The starting design is an antibody Fv set against the N-terminal part of a replication region DNA-binding protein from Delftia. All structures and binding effects described here are inferred by computation, and none has been observed in an experiment.

Target sequence: MSRPDELSKQQEEASQKNDESIIEAFKKLEAEVGPGRRLPTVETVASMSGVARNTVRNRDWALKRLKHIKEAYKAARVGKDIAAGAESQPTPAQLVTALQEQVDGLLRQNAMLYEEVLYLRKLVATKDLELDELRSSRELSGNVRYLR

Starting design: VH: QVQLQQSDAELVKPGASVKISCKASGYTFTDFPMHWAKQKPEQGLEWIGYIDPSDGLTKYNEKFKGKATLTADKSSSTAYMQLNSLTSEDSAVYFCKRFGVDHWGQGTTLTVSS VL: DIQMTQSPASLSVSVGETVTITCRASENIDDDLAWYQQKQGKSPQLLVYAADILGDGVPSRFSGSGSGTQYSLKINSLQSEDFGSYYCQHLSSTQLTFGGGTRLEIK

Co-folded model of the target and the binder:
Amino acid sequence: MSRPDELSKQQEEASQKNDESIIEAFKKLEAEVGPGRRLPTVETVASMSGVARNTVRNRDWALKRLKHIKEAYKAARVGKDIAAGAESQPTPAQLVTALQEQVDGLLRQNAMLYEEVLYLRKLVATKDLELDELRSSRELSGNVRYLR
Amino acid sequence: QVQLQQSDAELVKPGASVKISCKASGYTFTDFPMHWAKQKPEQGLEWIGYIDPSDGLTKYNEKFKGKATLTADKSSSTAYMQLNSLTSEDSAVYFCKRFGVDHWGQGTTLTVSS
Amino acid sequence: DIQMTQSPASLSVSVGETVTITCRASENIDDDLAWYQQKQGKSPQLLVYAADILGDGVPSRFSGSGSGTQYSLKINSLQSEDFGSYYCQHLSSTQLTFGGGTRLEIK
């Protein structure tokens, strides 16, 4: 059996690989076009990533990204209905309802994207502080240089 | 356009076997598993199993193991379900369904009668 | 195996009324749920997928909601063409699990 610190490193590496697999699945899901497109669900992401559903479900960022994809699907449906209206003319009331649903979907998507930008900005600021601390620590240590 | 065309209704005697077909068009047949479901008159839907046409891998509902056999022919883009040792309990409408949400065959009615 | 419990088994209602059909899963299914309408003698037709996304061409009077183990299909302002049977289905890559169905009849 691995020592406790070795086990912690193994868990960290497995989690990072899972994150990378999930991110790749999202890239493919977001890029899908045409008939038979995959469903925007936890099961789909888990299957594409080769991980358990709990692995996806336990990542708040993954659930938020999935919600964004679902809103894009709702927005795309409204646009498709308007574009296809030549064969089946919608009434003015039906068109208003469809456009209101599209606007609502886009507003939700916009709010979610804004929250993601704010989160990413905070993460960058946190990483910048960590880098400054590491540079300061390395500078104090590195002032002792051996001639070889 | 995705279309699943099933074979015609069957009237058979108890103890016989029947093979129901489901011909796929409008997509790459080997890209998606094909599922089968049973619906008795005025009753709900029951899952039978699936086949992945790319490699022939199957999975069955335990209730239908030994009863149903799923196969696929890549060259004709056709999935098949064979039902063995038929009894009146097998009288139902059988559907093929491609993996996804809205791709169903039209159904094949099987009547098992003495 | 996941079990889906659908209720009610049948409803008798009038045109213009609002109907709610529910489906309970035996465990969290993460919105992997679809709703289908089936007219007599026809194959099921998609209404809602991923719990709350309307299928293409489905009227906005239909809506899905819910999460975890509890899901609902709502039909606002019923039309005469809405009568028929309704099924929930758990969307799994490896199997299909259906609810018992709801027959919606004209009163």
């Amino acid at each position: 059996m691995s020592r406790p610190d070795e086990l912690s490193k193994q868990q960290e590496e497995a989690s990072q690989k899972n994150d990378e697999s999930i991110i790749e699945a999202f890239k493919k899901l977001e890029a899908e076009v045409g008939p038979g497109r995959r469903l925007p669900t936890v099961e789909t992401v888990a299957s594409m990533s080769g991980v358990a559903r709990n692995t996806v479900r336990n990542r708040d960022w993954a659930l938020k990204r999935l919600k964004h994809i679902k809103e894009a699907y709702k927005a795309a449906r409204v646009g498709k209905d308007i574009a296809a209206g030549a064969e089946s003319q919608p009434t003015p009331a039906q068109l208003v309802t469809a456009l209101q649903e599209q606007v609502d979907g886009l507003l939700r998507q916009n709010a979610m994207l804004y929250e993601e930008v704010l989160y990413l900005r905070k993460l960058v600021a946190t990483k910048d502080l960590e880098l400054d601390e590491l540079r300061s620590s390395r500078e104090l240590s590195g002032n002792v240089r051996y001639l070889r | 356009q995705v279309q699943l065309q099933q074979s015609d209704a069957e009237l058979v005697k108890p103890g016989a076997s029947v093979k129901i077909s489901c011909k796929a068009s409008g997509y790459t047949f080997t890209d998606f598993p094909m599922h089968w479901a049973k619906q008795k008159p005025e009753q709900g839907l029951e899952w039978i199993g699936y086949i992945d046409p790319s490699d022939g891998l199957t999975k069955y509902n335990e209730k239908f193991k030994g009863k149903a056999t799923l196969t696929a022919d890549k060259s004709s883009s056709t999935a098949y379900m064979q039902l063995n040792s038929l009894t009146s309990e097998d009288s139902a409408v059988y559907f093929c369904k491609r993996f996804g949400v809205d791709h169903w065959g039209q159904g094949t009615t099987l009547t098992v009668s003495s | 195996d996941i079990q889906m419990t659908q209720s009610p088994a049948s409803l008798s209602v009038s045109v213009g009324e609002t109907v709610t059909i529910t489906c309970r899963a035996s465990e969290n299914i993460d919105d992997d749920l679809a709703w289908y309408q089936q007219k007599q003698g026809k194959s099921p037709q998609l209404l809602v997928y991923a719990a709350d996304i309307l299928g293409d061409g489905v009227p906005s009077r239909f809506s899905g909601s819910g999460s975890g183990t509890q899901y609902s299909l709502k039909i606002n302002s019923l039309q005469s063409e809405d009568f028929g049977s309704y099924y929930c289905q758990h969307l799994s890559s490896t199997q299909l699990t259906f609810g018992g169905g709801t027959r919606l009849e004209i009163k």

Numbering runs sequentially along each chain and follows no antibody scheme. Binder residues are marked VH or VL, and all others belong to the target.

VL makes most of the starting interface. VH V101, VL Y49 and VL L91 gather around L39 in a target loop, with VL Y49 also covering P40 and Y73. VL D32 and VL S93 hydrogen-bond to the neighbouring T41 and E43, respectively. VL I53 and VL L54 lie along the target helix running through K70, Y73, K74 and R77. Aspartates supply the salt bridges: VL D30 to R53 and R57, VL D31 to K70, VL D52 to K70 and K74, and VL D56 to K80.

## Variant 1

With VL D30Y/L54E, predicted affinity decreases sharply. VL D30 had paired with the target's R53 and R57 and rested against V42, while VL L54 lay against R77. Tyrosine cannot replace the aspartate's charge, and glutamate offers less nonpolar surface than leucine. Either loss could matter, but the variant has no reliable pose to show which. The starting design remains the best so far.

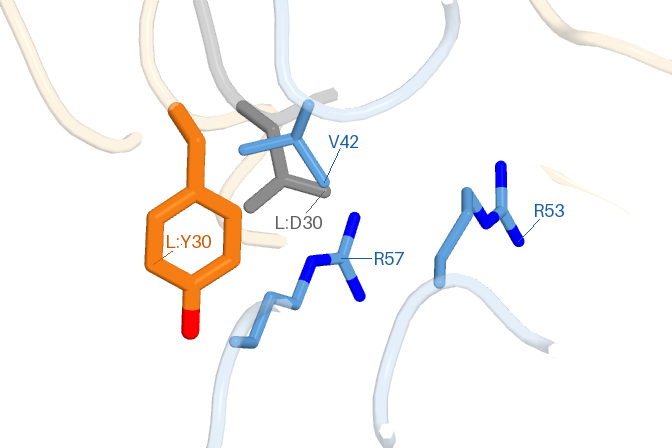
VL D30Y with target V42, R53 and R57; in the close-ups, old side chains are gray, new ones orange and target residues blue. These views use one predicted model apiece and draw its polar contacts as dashes; the text follows the consensus of the predictions, so the two can differ.

## Variant 2

Swapping VH D102E and VL G55Q improves predicted binding. VH D102 had no stable contact, whereas the longer glutamate reaches the target's L39, plausibly with its extra methylene. VL Q55 keeps the backbone hydrogen bond that glycine made to R77.

The contacts around CDR-H3 also shift. VH G100 gains a backbone-to-backbone hydrogen bond with L39, and VH V101 moves from L39 to G36 and R37. The VL D31 salt bridge to K70 and the VL D32 hydrogen bond to T41 disappear. A better-seated CDR-H3 may explain the gain, though the swaps are not separated. Both carry forward in the new best design so far.

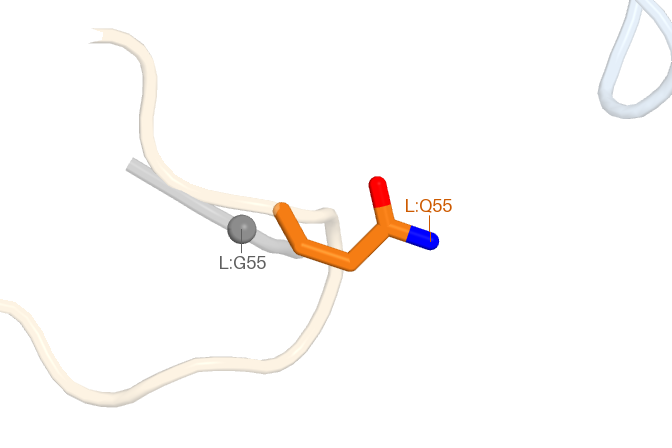
VL G55Q, with no target residue near enough to be drawn.

## Variant 3

Predicted affinity increases with VH G100M and VL Y49F. Methionine preserves the backbone bond to the target's L39 and adds a flexible, nonpolar side chain against R38 and T44, where glycine had none to offer. VL F49 covers L39, P40 and Y73 as tyrosine did, without a hydroxyl to accommodate at this largely hydrophobic patch. VH V101 loses touch with R37. Either swap could be responsible, and both stay in what is now the best design so far.

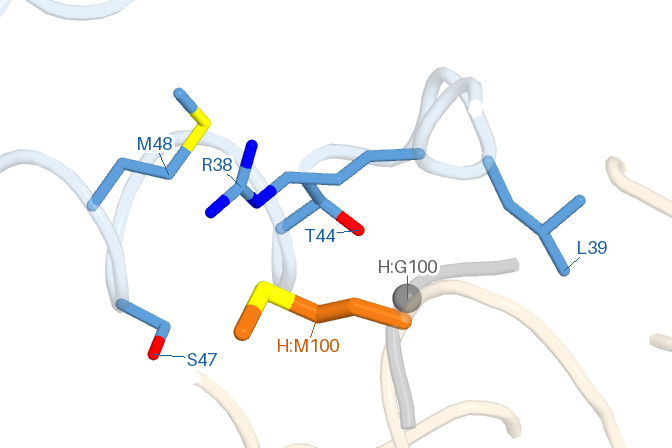
VH G100M with target R38, L39, T44, S47 and M48.

## Variant 4

VH E102D with VL E27D/S93G reduces predicted binding. Shortening VH E102 gives up its contact with the target's L39, the reverse of what happens in variant 2. VL G93 keeps the backbone hydrogen bond to E43 but lacks the serine hydroxyl that also bonded there. VL position 27 has no lasting contact with either side chain. VL D32 no longer sits close to the like charge of E43, but that relief apparently does not offset the losses. Variant 3 stays ahead.

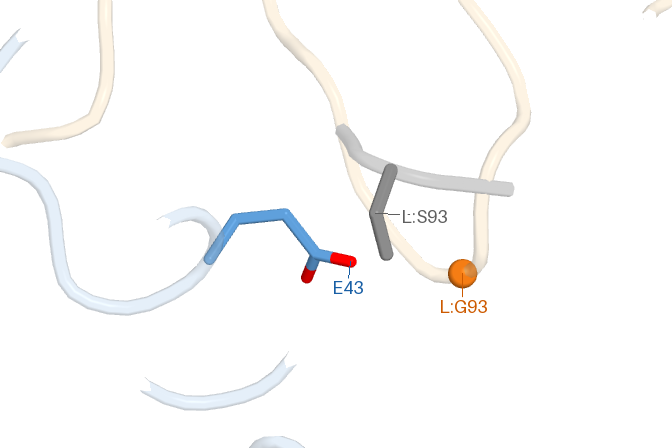
VL S93G with target E43, the old binder laid onto the new pose.

## Variant 5

For VH F32W/V101F, the decrease in predicted affinity is large. VH F32 had rested on the target's R38, and VH V101 on G36 and R38. Both replacements are bulkier and may crowd a loop that the binder already follows closely. This is only an inference, since the variant cannot be placed with confidence, and neither swap is kept.

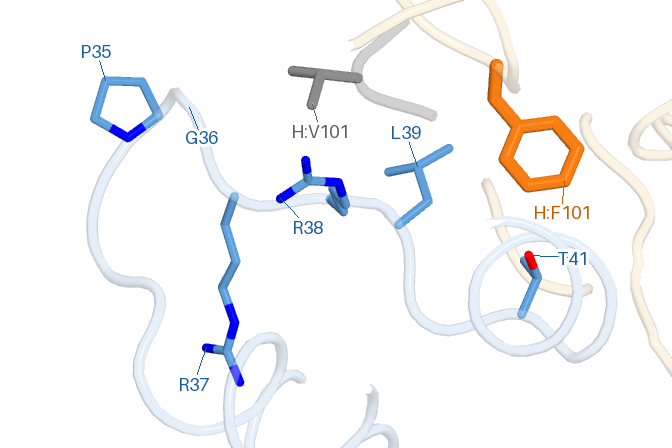
VH V101F with target P35, G36, R37, R38, L39 and T41, the variant laid onto the earlier design's pose.

## Variant 6

VL N28L/F49L/L54M greatly reduces predicted binding. VL N28 only grazed the target's R53 and R57, while VL F49 covered L39, P40 and Y73 and VL L54 lay on R77. Leucine lacks the broad, flat face that a ring presents to proline and tyrosine, and methionine is more flexible than the leucine it replaces. No dependable pose emerges to test these explanations. Variant 3 is still the best design so far.

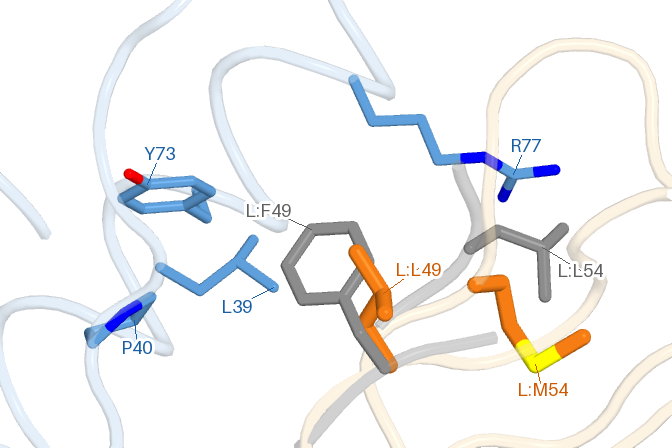
VL F49L/L54M with target L39, P40, Y73 and R77.

## Variant 7

With VL F49Y/S93P, predicted affinity falls steeply. The tyrosine touches the same target residues as phenylalanine: L39, P40 and Y73. VL P93 sits against E43 and S47 but loses the hydrogen bonds serine made to E43, as expected of a residue with neither a hydroxyl nor a backbone NH. VL A50 also comes away from K70. Proline may distort CDR-L3, although a cost from the restored tyrosine hydroxyl cannot be excluded. The pair is dropped.

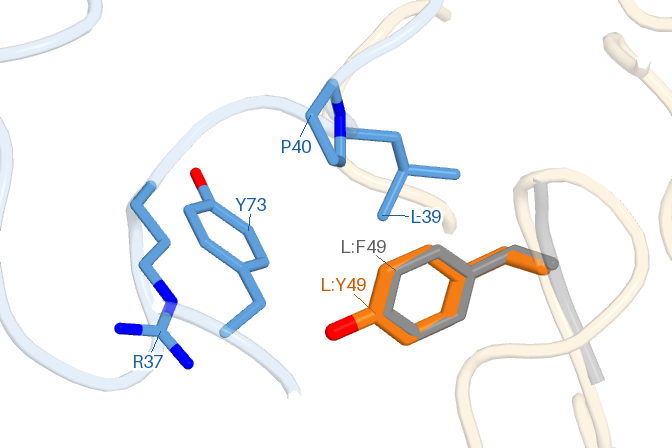
VL F49Y with target R37, L39, P40 and Y73.

## Variant 8

Combining VH M100Q with VL N28A/L54F leaves predicted binding much reduced. VH Q100 retains methionine's contacts and adds hydrogen bonds to the target's R38 and S47. VL F54 still lies on R77, and VL A28 gives up only a marginal touch on R53 and R57. Elsewhere, VL D30 leaves V42 and VL Q55 loses its backbone bond to R77.

These changes do not readily explain so large a drop. The new hydrogen bonds may fail to repay the cost of stripping water from an amide, or the ring may unsettle CDR-L2. Variant 3 holds its place.

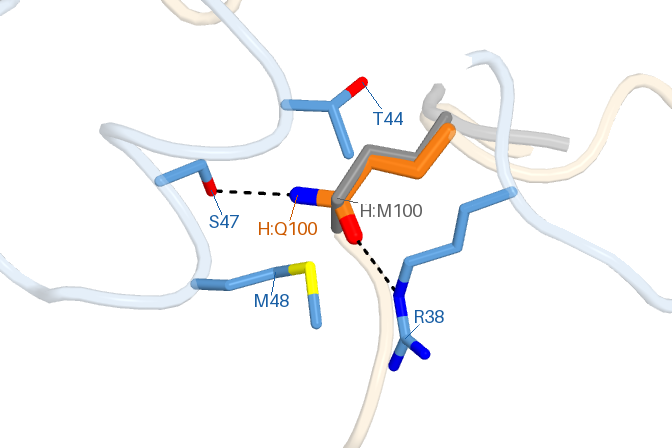
VH M100Q with target R38, T44, S47 and M48.

## Variant 9

Predicted affinity decreases markedly with VL D32Y/L54Q, and the pose becomes uncertain. VL D32 had nestled against the target's T41 and V42, hydrogen-bonding to the backbone of V42 and E43. Exposed NH groups near the start of a helix suit a small carboxylate, which may outweigh repulsion from the E43 side chain. Tyrosine is unlikely to reproduce that fit. Glutamine also replaces the leucine on R77, so the cause remains ambiguous and neither swap carries forward.

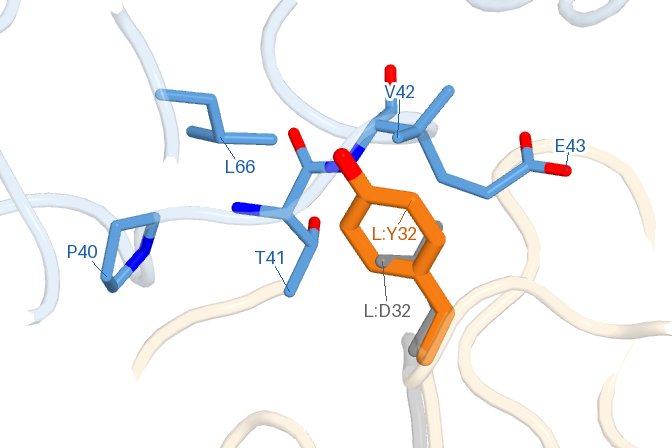
VL D32Y with target P40, T41, V42, E43 and L66, the variant laid onto the earlier design's pose.

## Variant 10

VH D55N with VL D31G leaves predicted binding essentially unchanged. VH position 55 makes no persistent contact as either residue. VL D31, whose salt bridge vanished in variant 2, only brushes the target's K70, as does the glycine. Neither charge appears to contribute much here, and variant 3 remains the best design so far.

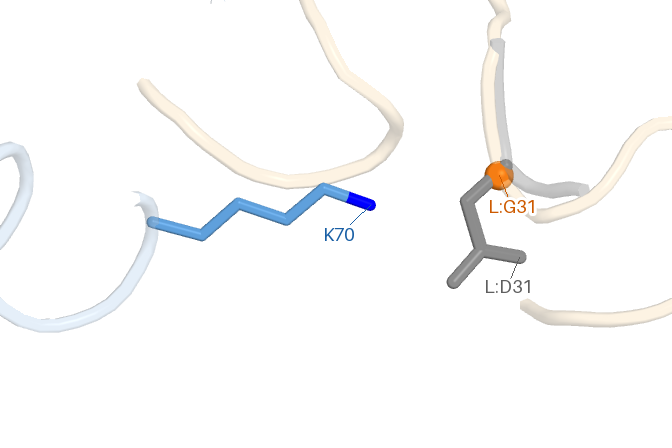
VL D31G with target K70.

## Variant 11

Predicted binding is improved by VL I29L/D31G/L91G. VL L29 skims the target's R53 as isoleucine did, and VL G31 has no regular contact. VL G91 surrenders leucine's packing on L39 and just reaches E43. Around them, VL D32 and VL H90 settle against E43 and VH V101 regains R37, while VL S93 loses its hydrogen bonds to E43.

Removing bulk may let the loops seat differently. VL D31G brought no gain in variant 10, which points toward the other swaps or the combination. All three carry forward, making this the best design so far.

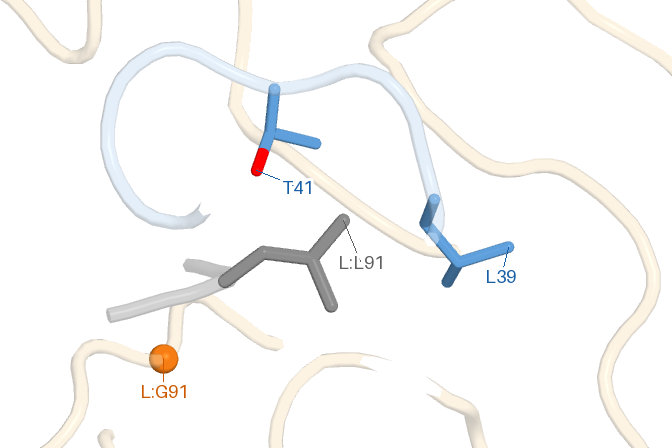
VL L91G with target L39 and T41.

## Variant 12

VL F49Y/S92N brings a large decrease in predicted affinity. Both positions keep their partners: the target's L39, P40 and Y73 for the ring, and E43 for the asparagine. VL A50 exchanges packing on K70 for a backbone hydrogen bond, VL D52 forms a salt bridge to K70, and VL H90 bonds to R53. VH V101 loses R37. The contacts do not account for the size of the drop, though tyrosine's return echoes variant 7. Variant 11 stays ahead.

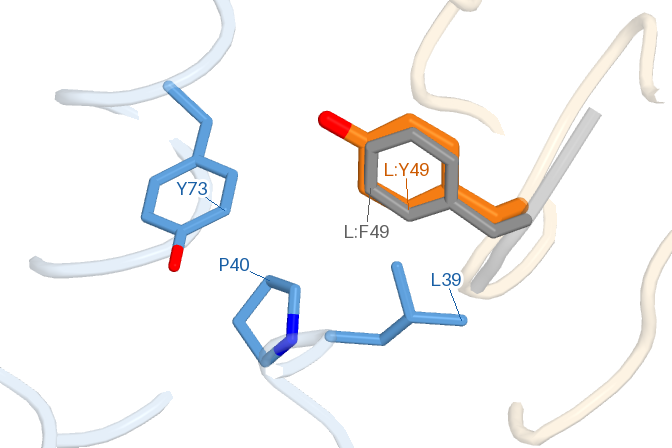
VL F49Y with target L39, P40 and Y73.

## Variant 13

With VH M100D/V101L and VL F49Y, predicted binding is strongly reduced. VH M100 had spanned the target's R38, T44 and S47 and bonded to the L39 backbone, but aspartate keeps only a faint contact with G36. VH L101 sits on L39, leaving valine's site along G36, R37 and R38. VL Y49 keeps Y73 but trades L39 and P40 for P35. The grip on the loop has shifted, perhaps because a short, charged side chain cannot fill methionine's place. None of these swaps is retained.

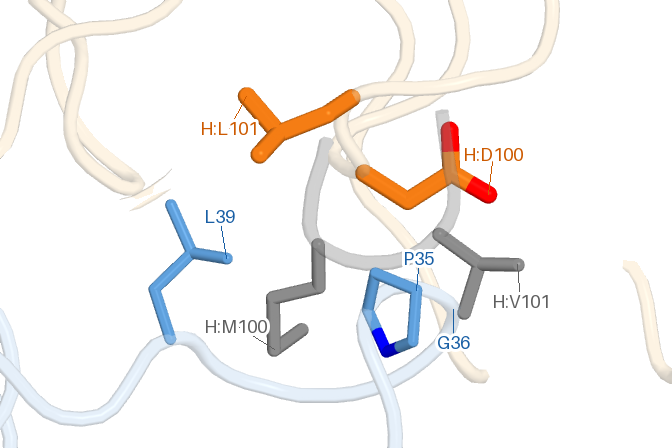
VH M100D/V101L with target P35, G36 and L39, the old binder laid onto the new pose.

## Variant 14

Predicted affinity decreases substantially for VL D32S/A50S/S92N. VL D32 had contacted the target's T41, V42 and E43, with hydrogen bonds to the backbone of the latter two. VL A50 touched K70, and VL S92 touched E43. Serine is shorter than aspartate and uncharged, so it may hold that backbone poorly, while the other swaps add bulk at existing contacts. Without a trustworthy pose, their effects cannot be told apart, and the variant is set aside.

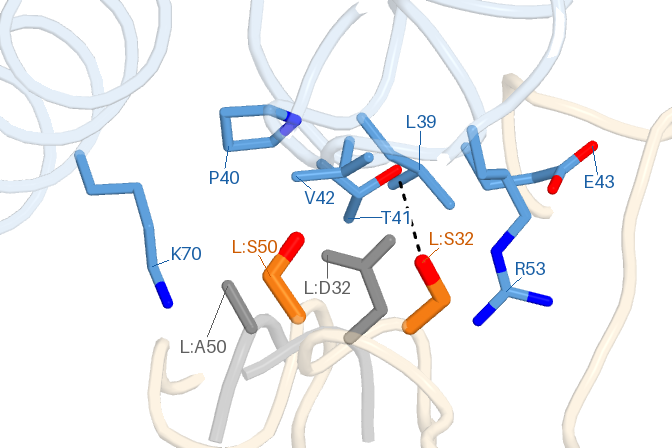
VL D32S/A50S with target L39, P40, T41, V42, E43, R53 and K70.

## The resulting design

Variant 11 is the overall best, carrying VH G100M/D102E and VL I29L/D31G/Y49F/G55Q/L91G. Its predicted binding is greatly improved over the start, and its interface is modelled with confidence.

Final design: VH: QVQLQQSDAELVKPGASVKISCKASGYTFTDFPMHWAKQKPEQGLEWIGYIDPSDGLTKYNEKFKGKATLTADKSSSTAYMQLNSLTSEDSAVYFCKRFMVEHWGQGTTLTVSS VL: DIQMTQSPASLSVSVGETVTITCRASENLDGDLAWYQQKQGKSPQLLVFAADILQDGVPSRFSGSGSGTQYSLKINSLQSEDFGSYYCQHGSSTQLTFGGGTRLEIK

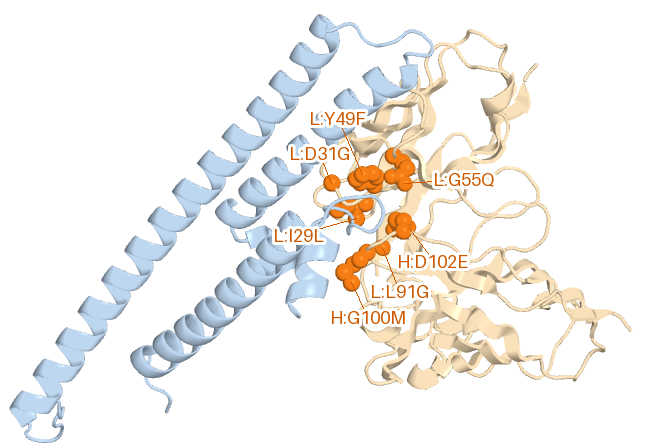
The whole final complex, with the target pale blue, the binder pale orange and side chains that differ from the start as orange spheres.

## What this target wants

Because the swaps come in groups, these preferences are inferences. The predictions favor a close fit along the target's loop from G36 to T41. That means a long nonpolar side chain such as VH M100 over R38, T44 and S47, with its backbone bonded to L39. It also means compact VH V101, VH E102 reaching L39, and VH F32 on R38. VL F49 suits the patch formed by L39, P40 and Y73. Tyrosine is workable there early on, but every variant that restores it has much lower predicted affinity.

On the target's helices, the predictions favor keeping VL D32 against the V42 and E43 backbone, and nonpolar VL I53 and VL L54 along the stretch from K70 to R77. Acidic side chains complement the basic surface, with VL E27 at R53, VL D30 at R53 and R57, VL D52 at K74 and VL D56 at K80. Glycine is accommodated at VL positions 31 and 91.

The predictions disfavor variants with larger side chains at VH positions 32 and 101, polar ones at VH position 100, replacements for VL D30, VL D32 or VL L54, and VL S92N or VL S93P. Extra hydrogen bonds and salt bridges do not by themselves raise predicted affinity, and the fit around the target's loop appears to matter more.